Side chain swaps in an antibody Fv against a glutaredoxin-like domain

The starting design was an antibody Fv modelled against a glutaredoxin-like domain (DUF836), sitting over a short target helix and the loop after it. All structures and binding changes here came from a computer model, and none was measured.

Target sequence: MGGMTPLPRMSRKAQAPGRRRPPEERLVTLIGKPGCHLCDDARRIVADVCGRTGAAWEEKDITRDAELHRRYWEQIPVVLVDGEQHDFWRVDAERLRRALGA

Starting design: VH: EVQLVQSGAEVKKPGSSVKVSCKASGGTFKDYLMSWVRQAPGQGLEWMGVIYQLVDVPDYAQKFQGRVTITADESTSTAYMELSSLRSEDTAVYYCARRGFGSSPNPQTYWGQGTLVTVSS VL: NFMLTQPHSVSESPGKTVTISCTRSSGSIRKSSVQWYQQRPGSAPTTVIYRNSIRASGVPDRFSGSIDSSSNSASLTISGLKTEDEADYYCQSYDNDEPRMVFGGGTKLTVL

The predicted pose of the binder on its target:
Amino acid sequence: MGGMTPLPRMSRKAQAPGRRRPPEERLVTLIGKPGCHLCDDARRIVADVCGRTGAAWEEKDITRDAELHRRYWEQIPVVLVDGEQHDFWRVDAERLRRALGA
Amino acid sequence: EVQLVQSGAEVKKPGSSVKVSCKASGGTFKDYLMSWVRQAPGQGLEWMGVIYQLVDVPDYAQKFQGRVTITADESTSTAYMELSSLRSEDTAVYYCARRGFGSSPNPQTYWGQGTLVTVSS
Amino acid sequence: NFMLTQPHSVSESPGKTVTISCTRSSGSIRKSSVQWYQQRPGSAPTTVIYRNSIRASGVPDRFSGSIDSSSNSASLTISGLKTEDEADYYCQSYDNDEPRMVFGGGTKLTVL
């Protein structure tokens, strides 16, 4: 339902089981390479969502790291949230926003 | 328009080595990876290893570690797979297979025609 | 490490539809792309489907690919079967954690 305004840290009704941290405590990692159009598209989405939600983000370049290349070459661009793979190739802004808890 | 042309069939004795070449035409050499896949008679496809041409690093299936060497020569657009200490079980058709990055518009796999290597005792 | 499991063989009559399954043993089928290859006797494999559902150039639209997260599987569907479709079919994906190509065992399609 609509966006309720959560109360700060008091135990009223805000029941979020598990480890739902606010966006400003999360990290989004974009893994890609230069010259990749889908990576450019993903960067715009990640930057916008993180800017609006307060989440931090970083970008990693597989051309500068052989292990990243081995692991992600097939999937780039890859988006991780707190180190866990969230999406690859195309990134949906609403899916990412929800993954961040926003 | 992408073509992969492999070297011709070979007959080898046990204990020897074989080196199969795969010349690529079409596309830019550094924009893709070259895998080697073999198929024994009546069997399925078995991945042997890959060279990541952009970073010039090979990676090998554990089964072949120590016996296989995969290299590439950008100046001739040719990849090589060398398998040593051949045994009769290595009799197979050896394929090169080229794949672009997953983010490219057409990341489909292109296959060479195959090279039959027969290891006869 | 994971495996891709295909049925050993399937058969169907000309004009009918067949579906070949490809089940991933661990981790999500969505974690990397699935390719499908056709191999006619005596020939090299050729790509029919890449990135789960995209037909390679020149492949008739009666070939389609899909994935299903609930069964953790991919499927190749061939409608309007023709005798020329008789071949072995392999699914293939990538293990991104221990990088390597992973092939299914192959399915022999017979068109009776």

Numbering runs sequentially along each chain. Antibody residues carry a VH or VL label, and unlabelled residues are the target's. VH covered His69, Arg70 and Trp73, while VL met Trp73 and Glu74 and reached Arg71, Gln75, Gln85 and Trp89. Each step was compared with the reference, meaning the best design up to that point.

The first step swapped VH Asp59 to Gln, where the aspartate formed a salt bridge with Arg70. Computed binding went down. The variant could not be placed reliably, but losing the charge opposite Arg70 was a likely cause.

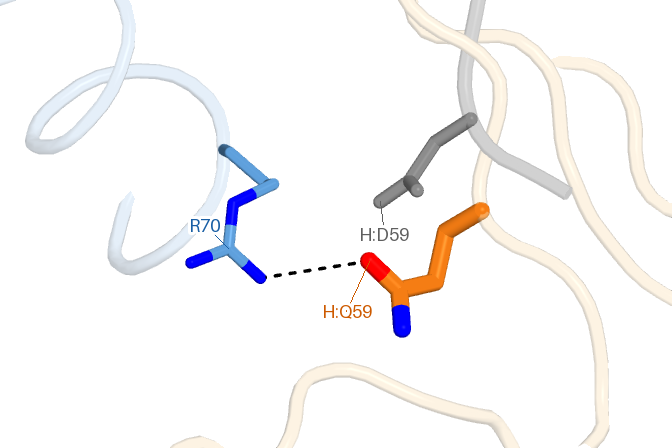
VH Asp59 to Gln beside Arg70, with the old side chain gray, the new one orange and the target blue. These views use one predicted model apiece and draw its polar contacts as dashes; only those that persist from model to model count as bonds in the text.

Next came VL Asn96 to Asp. The asparagine hydrogen bonded to Gln75 and the backbone of Arg71. The calculation disfavored the swap and gave no trustworthy structure. Aspartate cannot donate a side chain hydrogen bond as an amide can, which may have mattered.

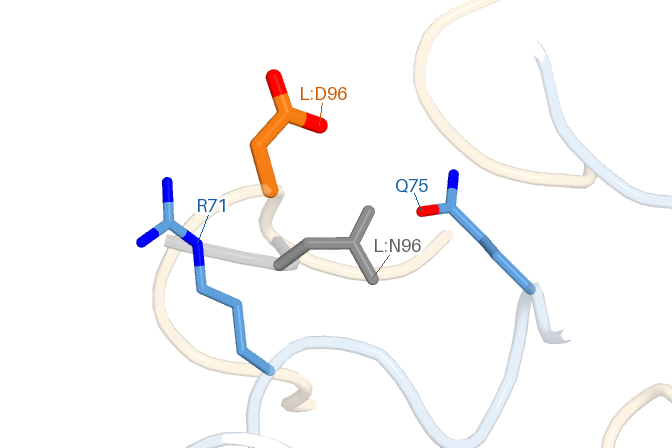
VL Asn96 to Asp, with Arg71 and Gln75.

VL Asn96 to Gln lengthened that same side chain facing Arg71 and Gln75. It was predicted to be tolerated, with about equal binding, and was not kept. Glutamine lay against Arg71 and hydrogen bonded to Gln75 and Gln85, while VL Tyr94 gained bonds to Trp73 and the Arg70 backbone. A neutral amide of either length seemed to fit.

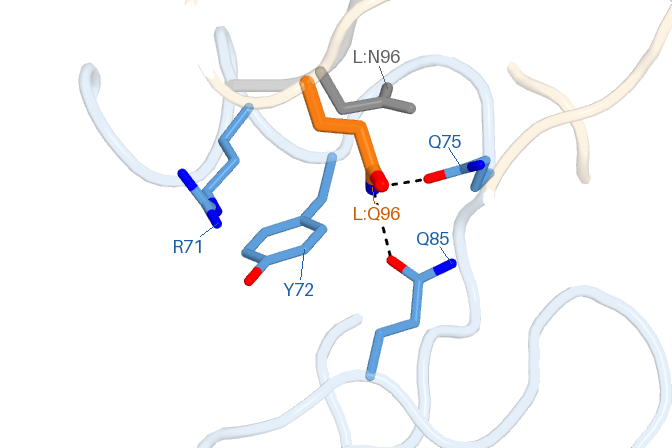
VL Asn96 to Gln among Arg71, Tyr72, Gln75 and Gln85.

VL Lys31 to Tyr replaced a residue with backbone hydrogen bonds to Gln75 and Gln85. This was expected to hurt. The modelled arrangement was too uncertain to show why.

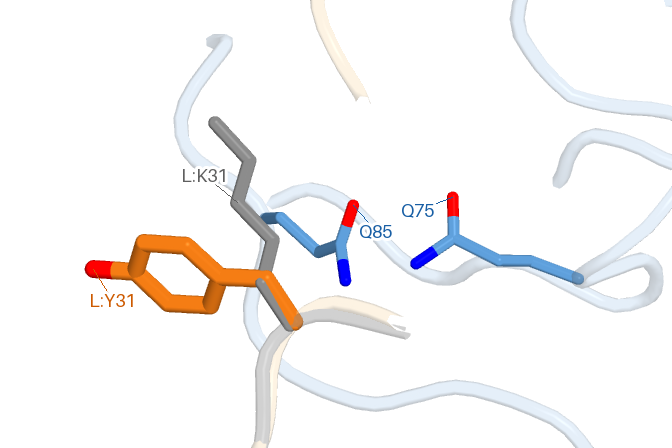
VL Lys31 to Tyr, laid onto the earlier design's pose, near Gln75 and Gln85.

One step combined VH Gly102 to Arg with VL Tyr94 to Met. The glycine shared a backbone hydrogen bond with Glu74, and the tyrosine rested against Trp73 and Glu74. The pair was predicted to be damaging, leaving the start as the reference. No dependable pose emerged. Crowding at the glycine or loss of the ring could each have been responsible.

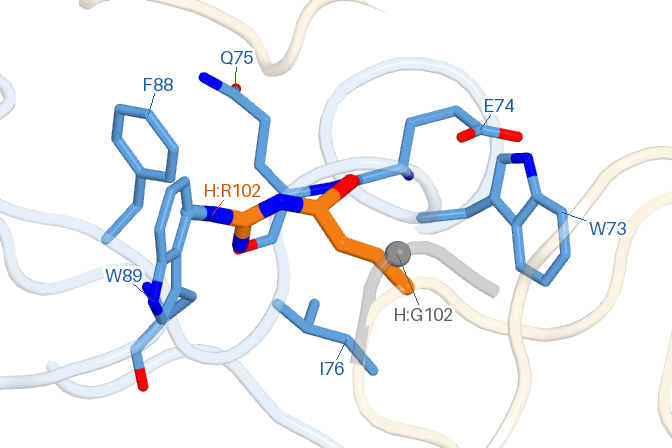
VH Gly102 to Arg, with Trp73, Glu74, Gln75, Ile76, Phe88 and Trp89.

VL Ser32 to Thr added a methyl group to a residue that only grazed Gln75 and Phe88. Computed binding went up, and this became the reference. Threonine settled against Gln75, while VL Asn96 gained contact with Arg71 and a hydrogen bond to Gln85. The extra bulk probably filled a small gap while keeping a hydroxyl in polar surroundings.

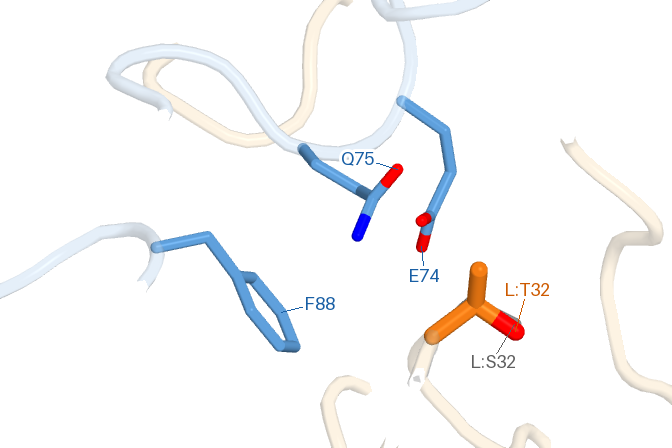
VL Ser32 to Thr near Glu74, Gln75 and Phe88.

VL Lys31 to Arg then came together with VL Met101 to Phe. The lysine had its backbone bonds to Gln75 and Gln85, and the methionine had no consistent target contact. The calculation strongly favored the pair, and both were carried forward. Arginine kept those bonds and leaned on Gln85, despite coming near the positive Arg71. Phenylalanine reached Trp73, while VL Tyr94 lost contact with Glu74. A new ring against tryptophan was a plausible benefit, but neither swap was tested alone.

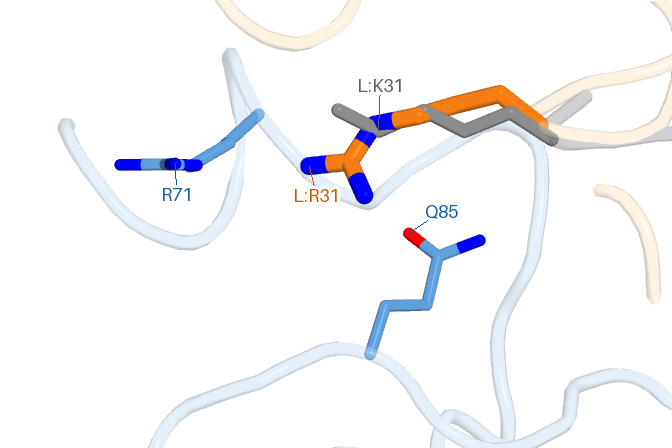
VL Lys31 to Arg, with Arg71 and Gln85.

VH Leu33 to Val shortened a side chain lying against Trp73. It was predicted to be advantageous and joined the reference. Valine still touched Trp73, VH Arg99 and VL Tyr94 picked up packing against Glu74, and VH Ser103 traded Leu38 for Cys36. The smaller residue may have let nearby loops seat better.

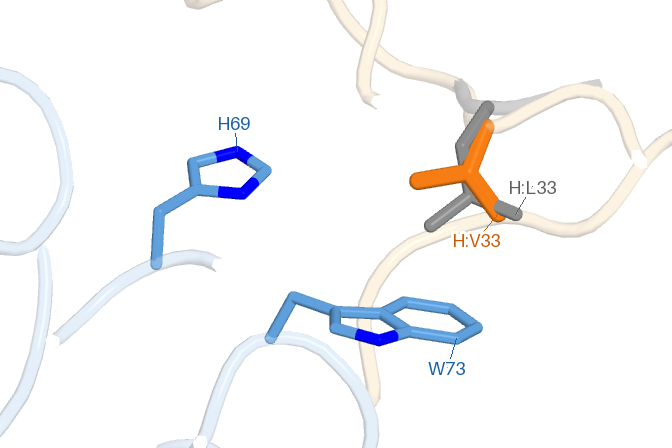
VH Leu33 to Val beside His69 and Trp73.

VH Phe101 to Leu changed a ring that spanned Lys33, His69, Trp73 and Ile76. Computed binding stayed about level, and the reference kept phenylalanine. Leucine touched only Lys33 and Trp73, and VL Tyr94 slipped off Glu74. Hydrophobic contact with those two remaining partners was apparently enough.

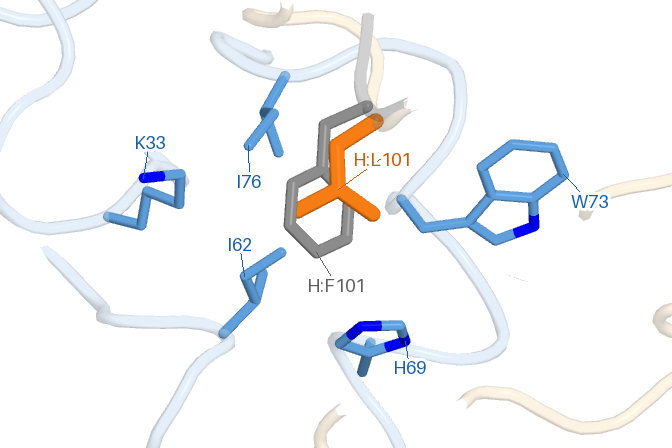
VH Phe101 to Leu among Lys33, Ile62, His69, Trp73 and Ile76.

In VL Arg31 to Tyr, the outgoing arginine lay along Gln85 and had backbone bonds to Gln75 and Gln85. The swap was disfavored by the calculation. Tyrosine retained only the Gln75 bond, VL Thr32 came off Gln75, and VL Asn96 lost its hydrogen bonds to Arg71 and Gln85. Having trailed both lysine and arginine, the rigid ring probably disturbed a polar network that flexible, positive side chains accommodated.

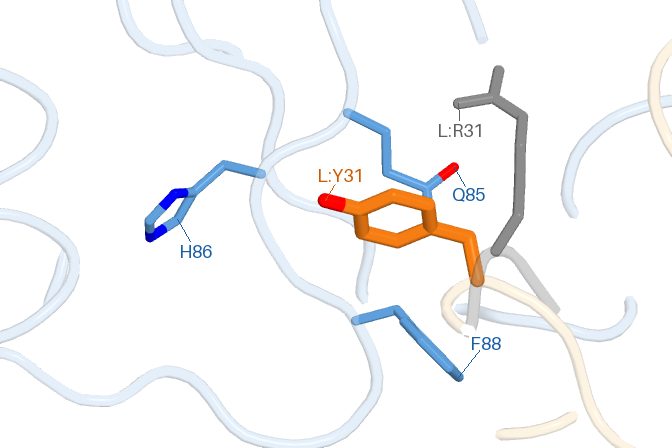
VL Arg31 to Tyr, with Gln85, His86 and Phe88.

Another step paired VL Tyr94 to Lys with VL Asn96 to Ser. The tyrosine touched Trp73 and Glu74 and hydrogen bonded to Trp73 and the Arg70 backbone, while the asparagine linked Arg71, Gln75 and Gln85. Computed binding went down sharply. Lysine touched Glu74 and bonded to the Arg71 backbone but missed Trp73, and serine merely brushed Arg71. VL Thr32 lost Gln75, though VL Gln35 gained a bond to Glu74. Both the missing ring and the missing amide may have contributed.

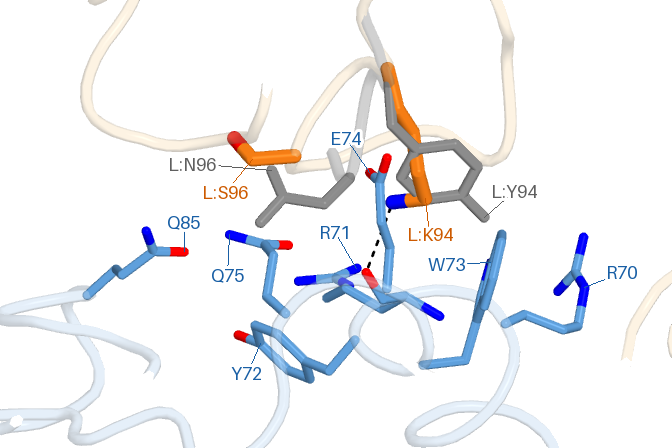
VL Tyr94 to Lys and VL Asn96 to Ser, with Arg70 through Gln75 and Gln85.

VH Tyr52 to Glu put an acid where a ring had covered His69, Arg70 and Trp73. It was predicted to be damaging. Glutamate touched and hydrogen bonded to His69 alone. VH Leu54 lost Thr63 and His69, and VH Val55 lost Ala66. A new salt bridge from VH Asp31 to Lys33 seemingly could not replace that broad coverage.

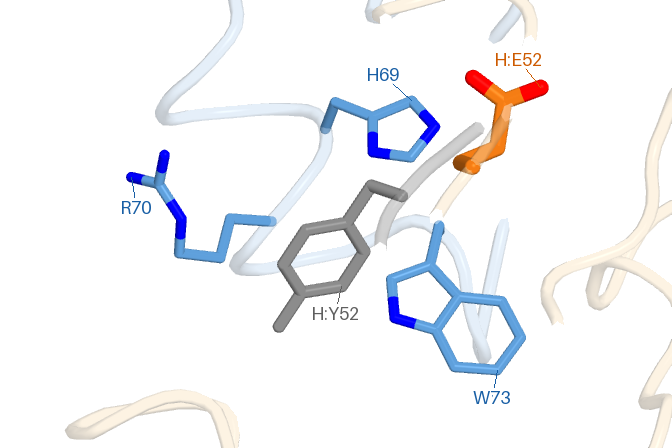
VH Tyr52 to Glu near His69, Arg70 and Trp73.

VH Arg99 to Tyr altered a residue that touched Trp73 and Glu74 and formed a salt bridge with the latter. The calculation showed little preference, so arginine stayed. Tyrosine contacted only Trp73, and VL Tyr94 also lost Glu74. Either the salt bridge contributed little or the ring compensated for it.

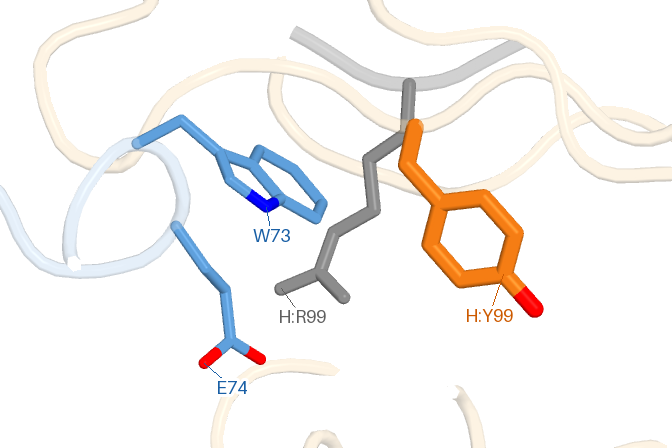
VH Arg99 to Tyr beside Trp73 and Glu74.

VH Asp59 to Arg reversed the charge of the residue paired with Arg70. This swap was expected to hurt. It placed two positive groups close together, likely turning attraction into repulsion.

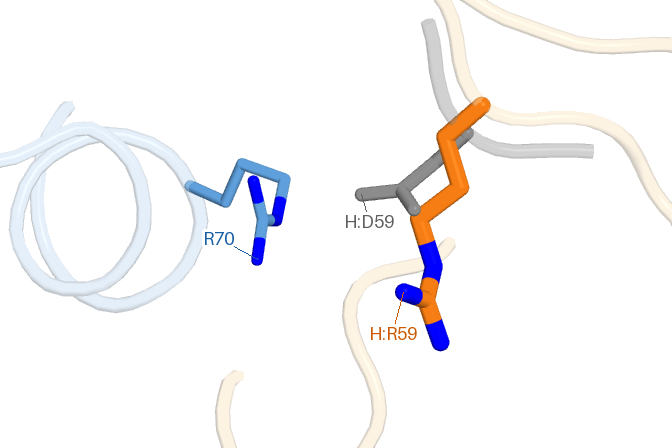
VH Asp59 to Arg, with Arg70.

VH Asp59 to Glu lengthened the same partner of Arg70 by one carbon. It was predicted to be tolerated, with no clear gain, and the reference stood. Glutamate kept the salt bridge. Alongside glutamine and arginine, this suggested that negative charge mattered more than length.

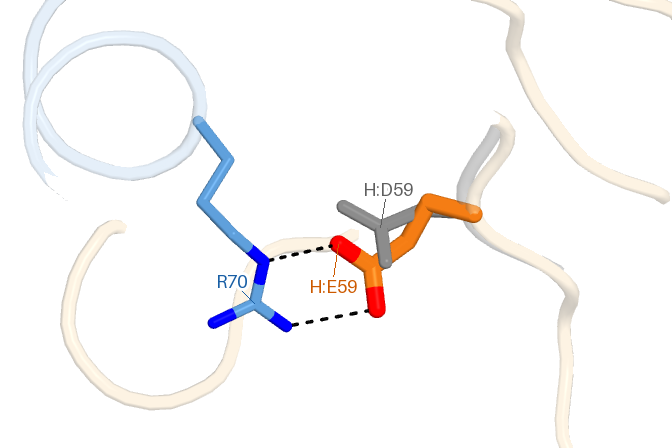
VH Asp59 to Glu, with Arg70.

The best design overall carried VH Leu33 to Val, VL Lys31 to Arg, VL Ser32 to Thr and VL Met101 to Phe. Its computed binding was far better than the start's, and its interface was modelled with confidence.

Final design: VH: EVQLVQSGAEVKKPGSSVKVSCKASGGTFKDYVMSWVRQAPGQGLEWMGVIYQLVDVPDYAQKFQGRVTITADESTSTAYMELSSLRSEDTAVYYCARRGFGSSPNPQTYWGQGTLVTVSS VL: NFMLTQPHSVSESPGKTVTISCTRSSGSIRRTSVQWYQQRPGSAPTTVIYRNSIRASGVPDRFSGSIDSSSNSASLTISGLKTEDEADYYCQSYDNDEPRFVFGGGTKLTVL

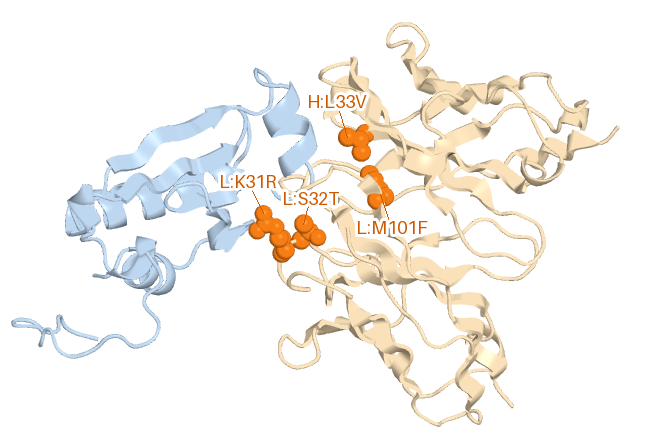
The final complex, target pale blue and binder pale orange, with side chains that differ from the start as orange spheres.

The predictions favored a binder that surrounded Trp73 with nonpolar surface: valine over leucine at VH 33, and rings at VH 52 and probably VL 94 and VL 101, though those two were changed only in paired swaps. Around that core they favored an acid at VH 59 facing Arg70, and, toward Gln75 and Gln85, threonine at VL 32, a neutral amide at VL 96 and a long, positive side chain at VL 31. There was room for leucine at VH 101 and tyrosine at VH 99. They disfavored losing the negative charge at VH 59, placing an acid at VH 52 or VL 96, putting tyrosine at VL 31, and both combinations that removed VL Tyr94.